A nanobody against phosphinothricin acetyltransferase

The starting design was a 112-residue nanobody that sat against phosphinothricin acetyltransferase from Pseudomonadota using all three CDR loops and a framework residue. All structures and binding outcomes described here were computed, not measured.

Target sequence: MSFTVEVSIYLSHQITSRGLGTQLYNALFSSLREKSVHIVIGGITLPNAASIALHEKFGMEKVAHFKEVGYKFGKWLDVGYWQVKLDK

Starting nanobody: EVQLVESGGGLVQAGGSLRLSCVASGITVDSYVLAWYRQPPGNERDWVATINRDKVTYADSVKGRFTVSRDNAKNTLYLQMNSLEPEDTATYYCWDLTDDIWGQGTLVTVSS

Numbering is sequential along each chain and follows no antibody scheme. In CDR1, Y32 lay against target K88, and framework W47 rested on target K57. In CDR2, T50 and N52 hydrogen-bonded to the backbone of target K57 and G59, respectively, while K55 paired with target E56. In CDR3, L97 touched target F58 and made a backbone hydrogen bond to target R33, and T98 lay against target L86 and D87. Binder D99 and D100 formed salt bridges with target K88 and R33, respectively.

The mutant bearing V33N+D54R+L97M+T98L was predicted to engage the target less tightly than the starting design. Binder L97 and T98 had covered target F58, L86 and D87, whereas V33 had only grazed the target and D54 had no steady contact. The mutant could not be placed reliably, so its contacts offered no explanation.

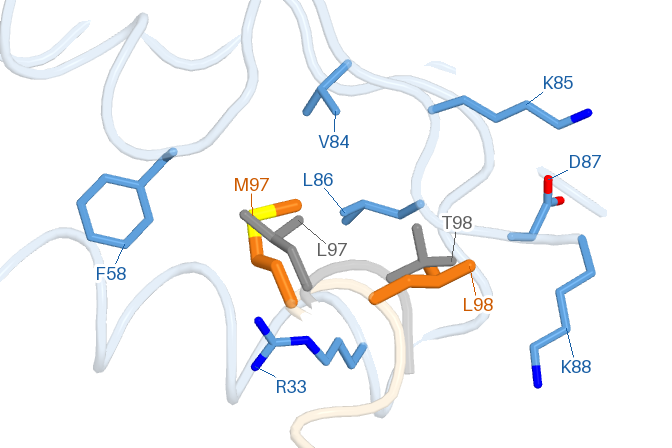
Binder L97M+T98L near target R33, F58 and L86, with old side chains in gray, new ones in orange and target residues in blue. In every panel, a dashed line is a polar contact in that particular model; a bond that most other predictions lack is treated as absent in the text.

The predicted effect of Y32S+N52M on binding was detrimental. No dependable binding mode emerged. Serine lacks the ring that lay against target K88, and the methionine side chain cannot donate a hydrogen bond to target G59, so either loss may have mattered.

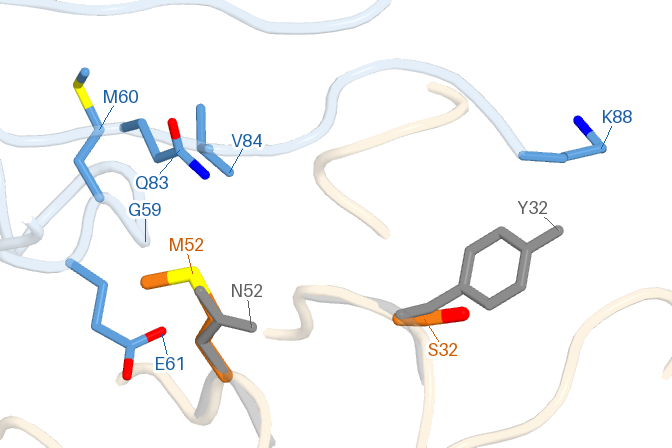
Binder Y32S+N52M, overlaid on the earlier pose, near target G59 and K88.

Y32F+V33Y+L97Q+T98V was modelled as probably looser than the starting design, which remained the current lead. The mutant's placement was uncertain. A polar glutamine may have suited target F58 poorly, or tyrosine may have crowded target G59 and V84.

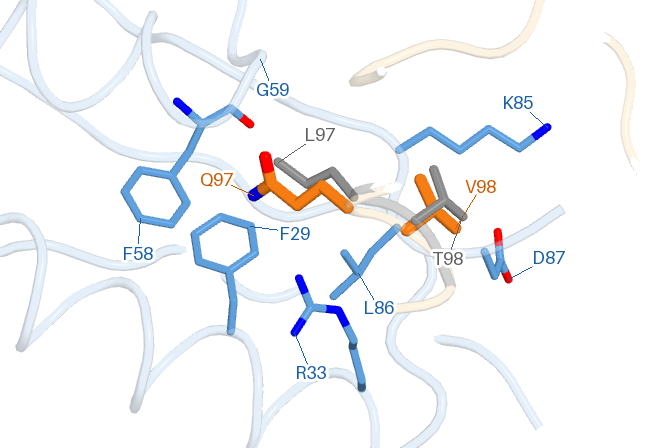
Binder L97Q+T98V, overlaid on the earlier pose, near target R33, F58 and L86.

With Y32R+K55N+T57W+L97I, the predicted interaction was greatly reinforced, and this mutant became the current lead. Binder T57 had only brushed target E56, but W57 spread across E56, G59, M60 and E61. N55 exchanged the salt bridge to target E56 for a hydrogen bond and packing with E61. I97 kept the leucine's contacts, and R32 retained little contact with target K88. The broad indole surface was the most plausible source of the gain, although it was not tested alone.

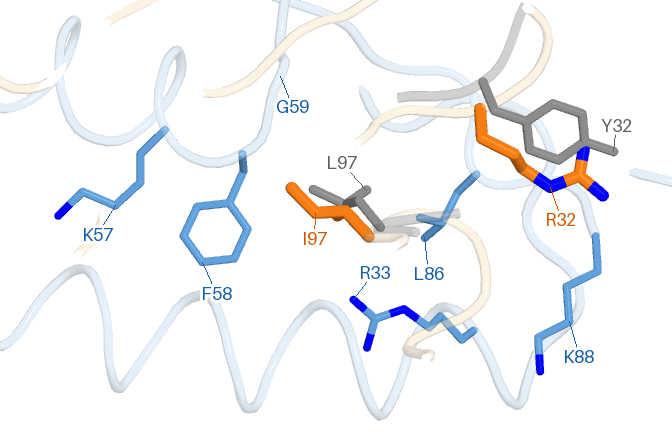
Binder Y32R+L97I near target R33, F58 and K88.

The binder bearing N55K+I97M+T98L was predicted to engage the target more tightly than the current lead, and replaced it. Whereas I97 had rested on target F58, M97 reached F29, V84 and L86 and kept the backbone bond to R33. Binder W95 now lay against target F58, and L98 settled on target L86, which threonine had only skimmed. K55 stayed against target E61 without the hydrogen bond, and binder R53 lost a salt bridge to E61. Better hydrophobic packing probably outweighed these polar losses. M97 and L98 had also appeared in the first mutant, so the accompanying residues evidently mattered.

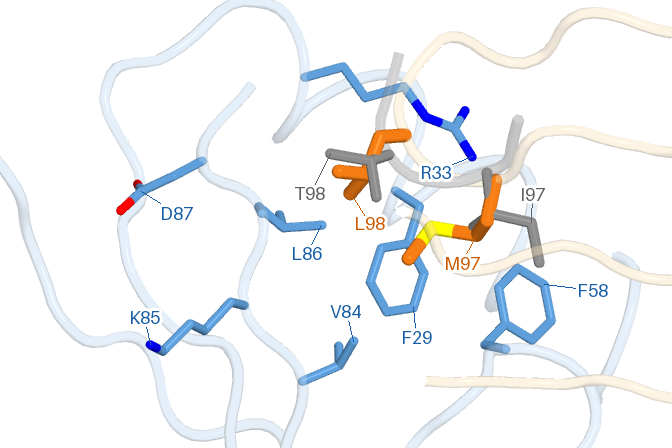
Binder I97M+T98L near target F29, F58, V84 and L86.

The computed effect of V33I+T50L+R53W+W95F on binding was strongly detrimental. No reliable complex was obtained. Leucine removed the hydroxyl suited to bonding with the target K57 backbone, and phenylalanine offered target F58 a smaller ring, either of which could have contributed.

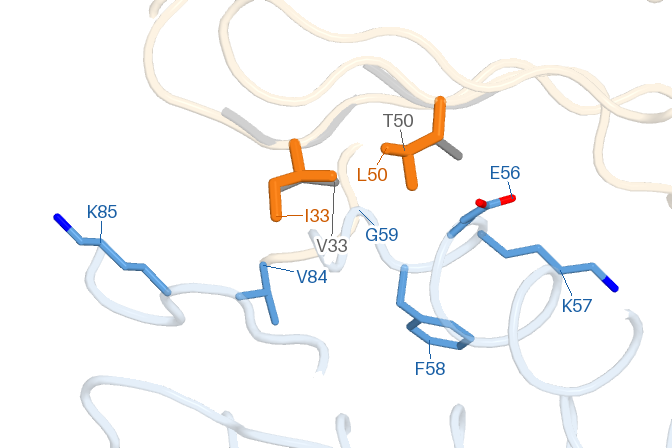
Binder V33I+T50L, overlaid on the earlier pose, near target K57, F58 and G59.

R32Y+R53N was modelled as probably tighter than the current lead and was carried forward. The restored Y32 lay against target K88, which arginine had scarcely touched. Binder R53 had been close to the like-charged target K85, whereas N53 made no lasting contact. Both replacements removed positive charge near target lysines, so reduced repulsion may have added to the recovered packing.

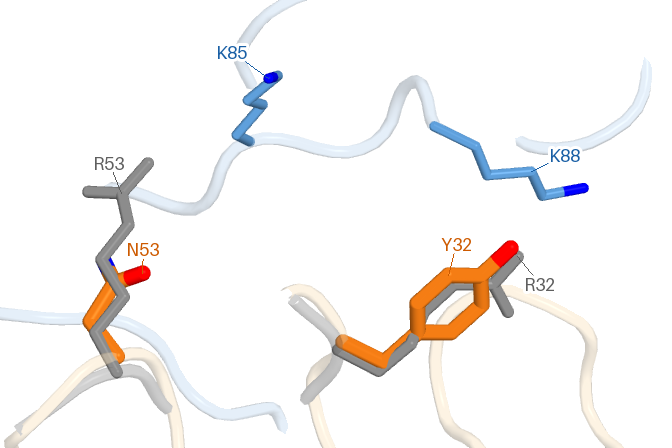
Binder R32Y+R53N near target K85 and K88.

With T50I+W95L+L98K+D99G, the predicted interaction was severely undermined. The replaced residues had supplied a hydrogen bond to target K57, packing on F58, L86 and K88, and a salt bridge to K88. The mutant's position was unresolved, but adding a lysine while removing an aspartate probably disfavored the approach to target K88.

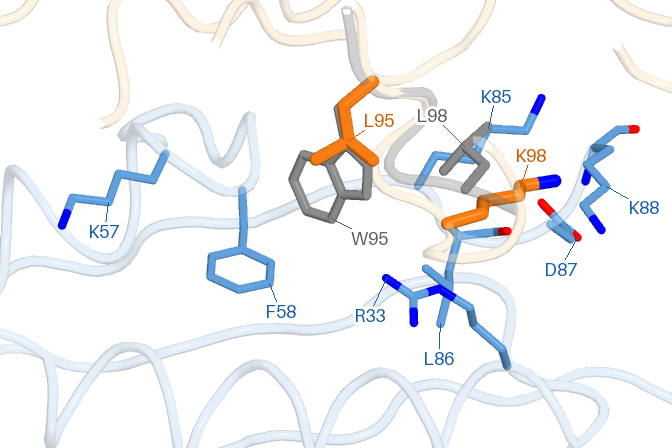
Binder W95L+L98K, overlaid on the earlier pose, near target F58, L86 and K88.

The mutant bearing V33R+K55R+W57K+D99E was predicted to engage the target far less tightly than the current lead. It had no trustworthy placement. K55R and D99E preserved the charges that had paired with target E61 and K88. Likelier causes were the loss of the tryptophan surface and a bulky arginine where valine had grazed target F58, G59 and V84.

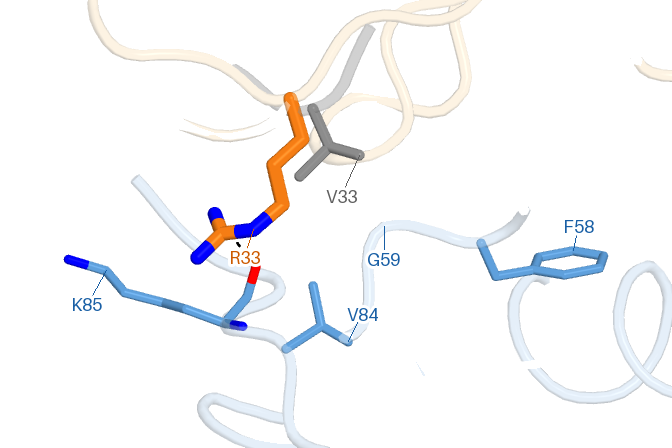
Binder V33R near target F58, G59, V84 and K85.

The effect of V33N+D54R+W57T on predicted binding was also strongly detrimental. The complex was poorly defined. Returning to threonine presumably gave up the packing across target E56 and G59 to E61. However, V33N and D54R had both occurred in the first mutant and could have shared responsibility.

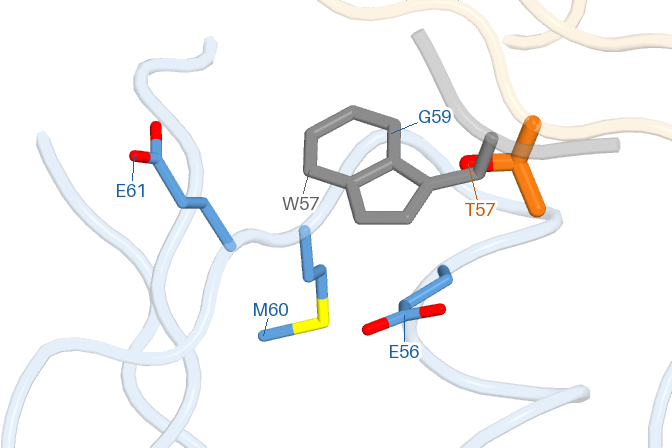
Binder W57T near target E56, G59, M60 and E61.

V33I+K55R+D100Y was modelled as probably much looser than the current lead. No convincing arrangement was found. Tyrosine could not reproduce the salt bridge from binder D100 to target R33, a plausible cause, although the two conservative replacements were not ruled out.

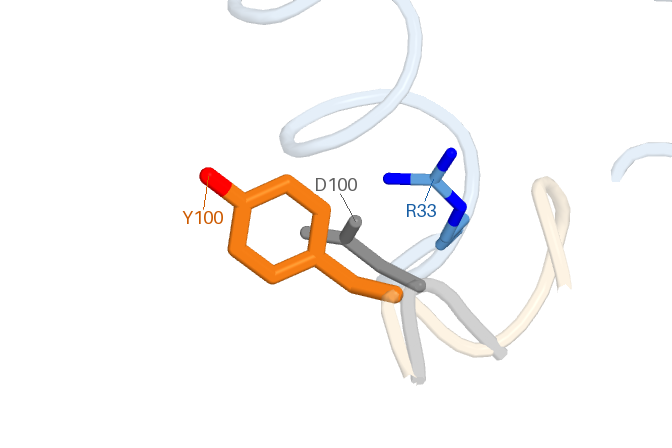
Binder D100Y, overlaid on the earlier pose, beside target R33.

Owing to N52L+L98R, the computed interaction was greatly weakened. The mutant could not be positioned with confidence. Leucine lacked the amide suited to bonding with the target G59 backbone, and arginine brought positive charge to a site that had rested on target L86 and K88.

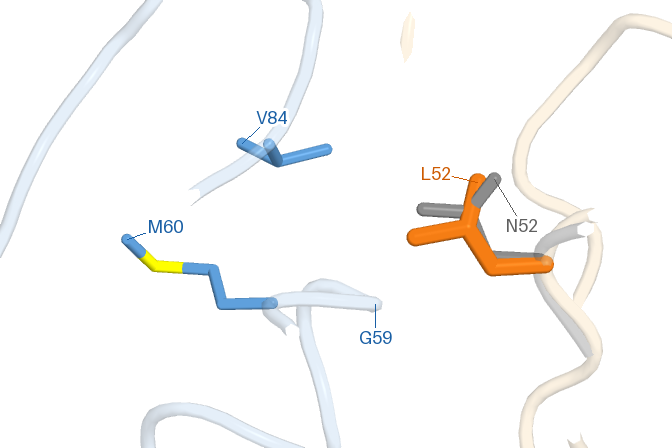
Binder N52L, overlaid on the earlier pose, near target G59, M60 and V84.

The binder bearing Y32E+V33E+L98Q was expected to engage the target far less tightly than the current lead. Its orientation remained uncertain. Any attraction between glutamate and target K88 apparently failed to offset the loss of tyrosine and leucine packing, or the cost of placing a charge beside target F58 and V84.

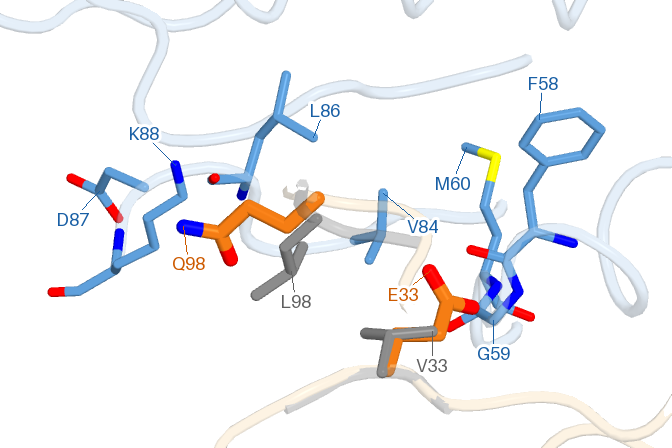
Binder V33E+L98Q, overlaid on the earlier pose, near target F58, V84 and L86.

The predicted effect of T50H+M97E+D99W on binding was highly unfavorable. No dependable structure showed why. Glutamate was probably a poor substitute for methionine among target F29, F58, V84 and L86. Tryptophan also removed the charge that paired with target K88, and histidine may have disturbed the bond to target K57.

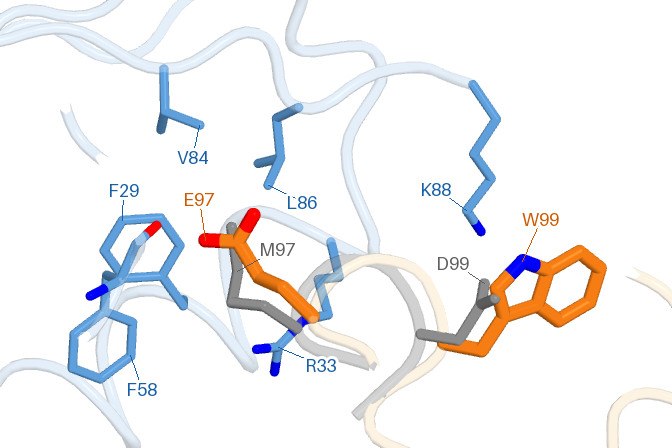
Binder M97E+D99W, overlaid on the earlier pose, near target F29, F58, L86 and K88.

T50S+M97L+L98M+D100N was modelled as probably looser than the current lead. S50 bonded to the backbone of both target E56 and K57. L97 kept target F29, F58 and the bond to R33 but no longer reached V84 or L86, and M98 made only glancing contacts. N100 stayed against target R33 without a salt bridge. The losses therefore appeared to lie in CDR3.

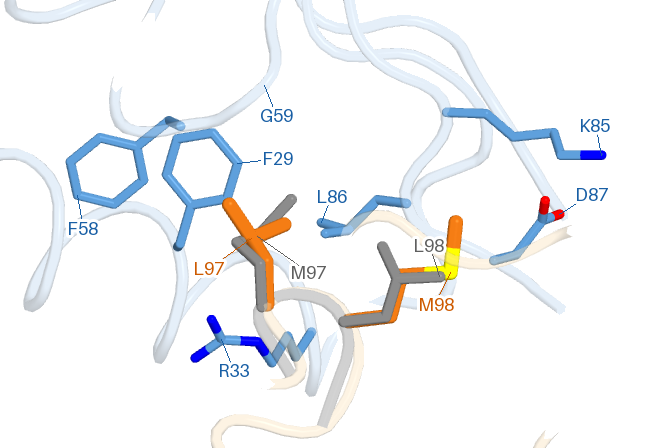
Binder M97L+L98M near target F29, R33, F58 and L86.

With K55N+D100Q, the predicted interaction was undermined. N55 made a hydrogen bond to target E61 in place of a salt bridge and packing. Q100 lost target R33 and only brushed N26 and F29. Elsewhere, binder M97 lost its bond to target R33 and its contact with V84, and binder D99 lost its salt bridge to target K88. The replaced charges may thus have helped to seat neighboring contacts.

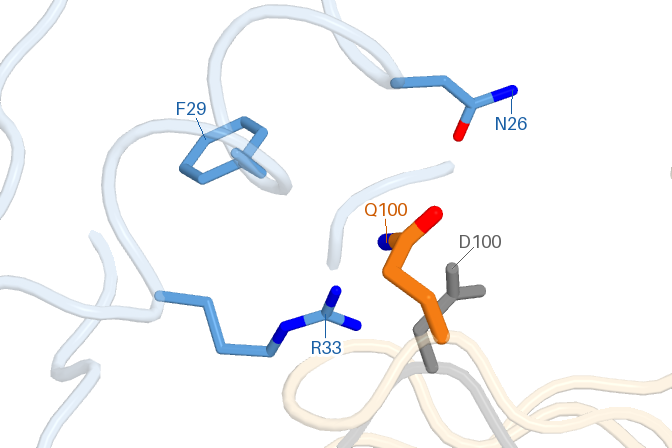
Binder D100Q near target N26, F29 and R33.

The best design overall was the one obtained with R32Y+R53N, which differed from the start by R53N+T57W+L97M+T98L. Its interface was modelled with confidence, and it was predicted to bind far better than the starting nanobody.

Final nanobody: EVQLVESGGGLVQAGGSLRLSCVASGITVDSYVLAWYRQPPGNERDWVATINNDKVWYADSVKGRFTVSRDNAKNTLYLQMNSLEPEDTATYYCWDMLDDIWGQGTLVTVSS

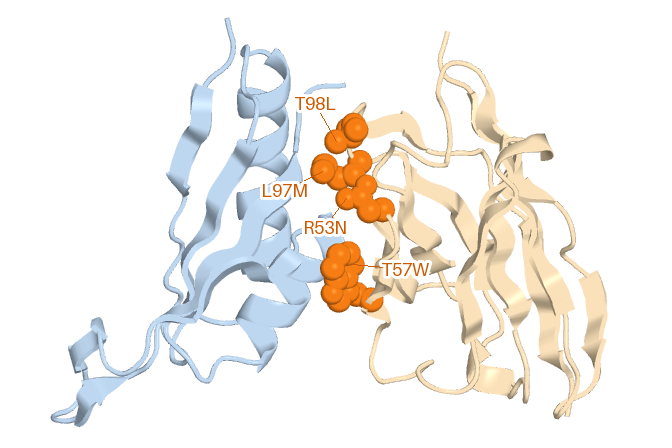
The whole final complex, with the target in pale blue, the binder in pale orange and the side chains that differ from the start as orange spheres.

The predictions favored hydrophobic packing in two areas. Tryptophan at binder position 57 covered target E56 and G59 to E61, while binder W95, M97 and L98 covered the patch formed by target F29, F58, V84 and L86. Around these, they favored small hydrogen-bond donors at binder positions 50 and 52 for the target backbone, and tyrosine at 32 against target K88, with framework W47 retained. The preferred charges were complementary, with binder K55 facing target E61, D99 facing K88 and D100 facing R33.

Predicted binding was poorer in mutants that put polar or charged residues at binder positions 97 or 98, enlarged position 50, made position 52 hydrophobic, removed W57 or neutralized either CDR3 aspartate. Positive charge near target K85 and K88 also seemed best avoided, and every mutant that replaced binder V33 fared worse despite that residue's light contacts. Because replacements were always made in combination, these preferences for individual positions remained inferences.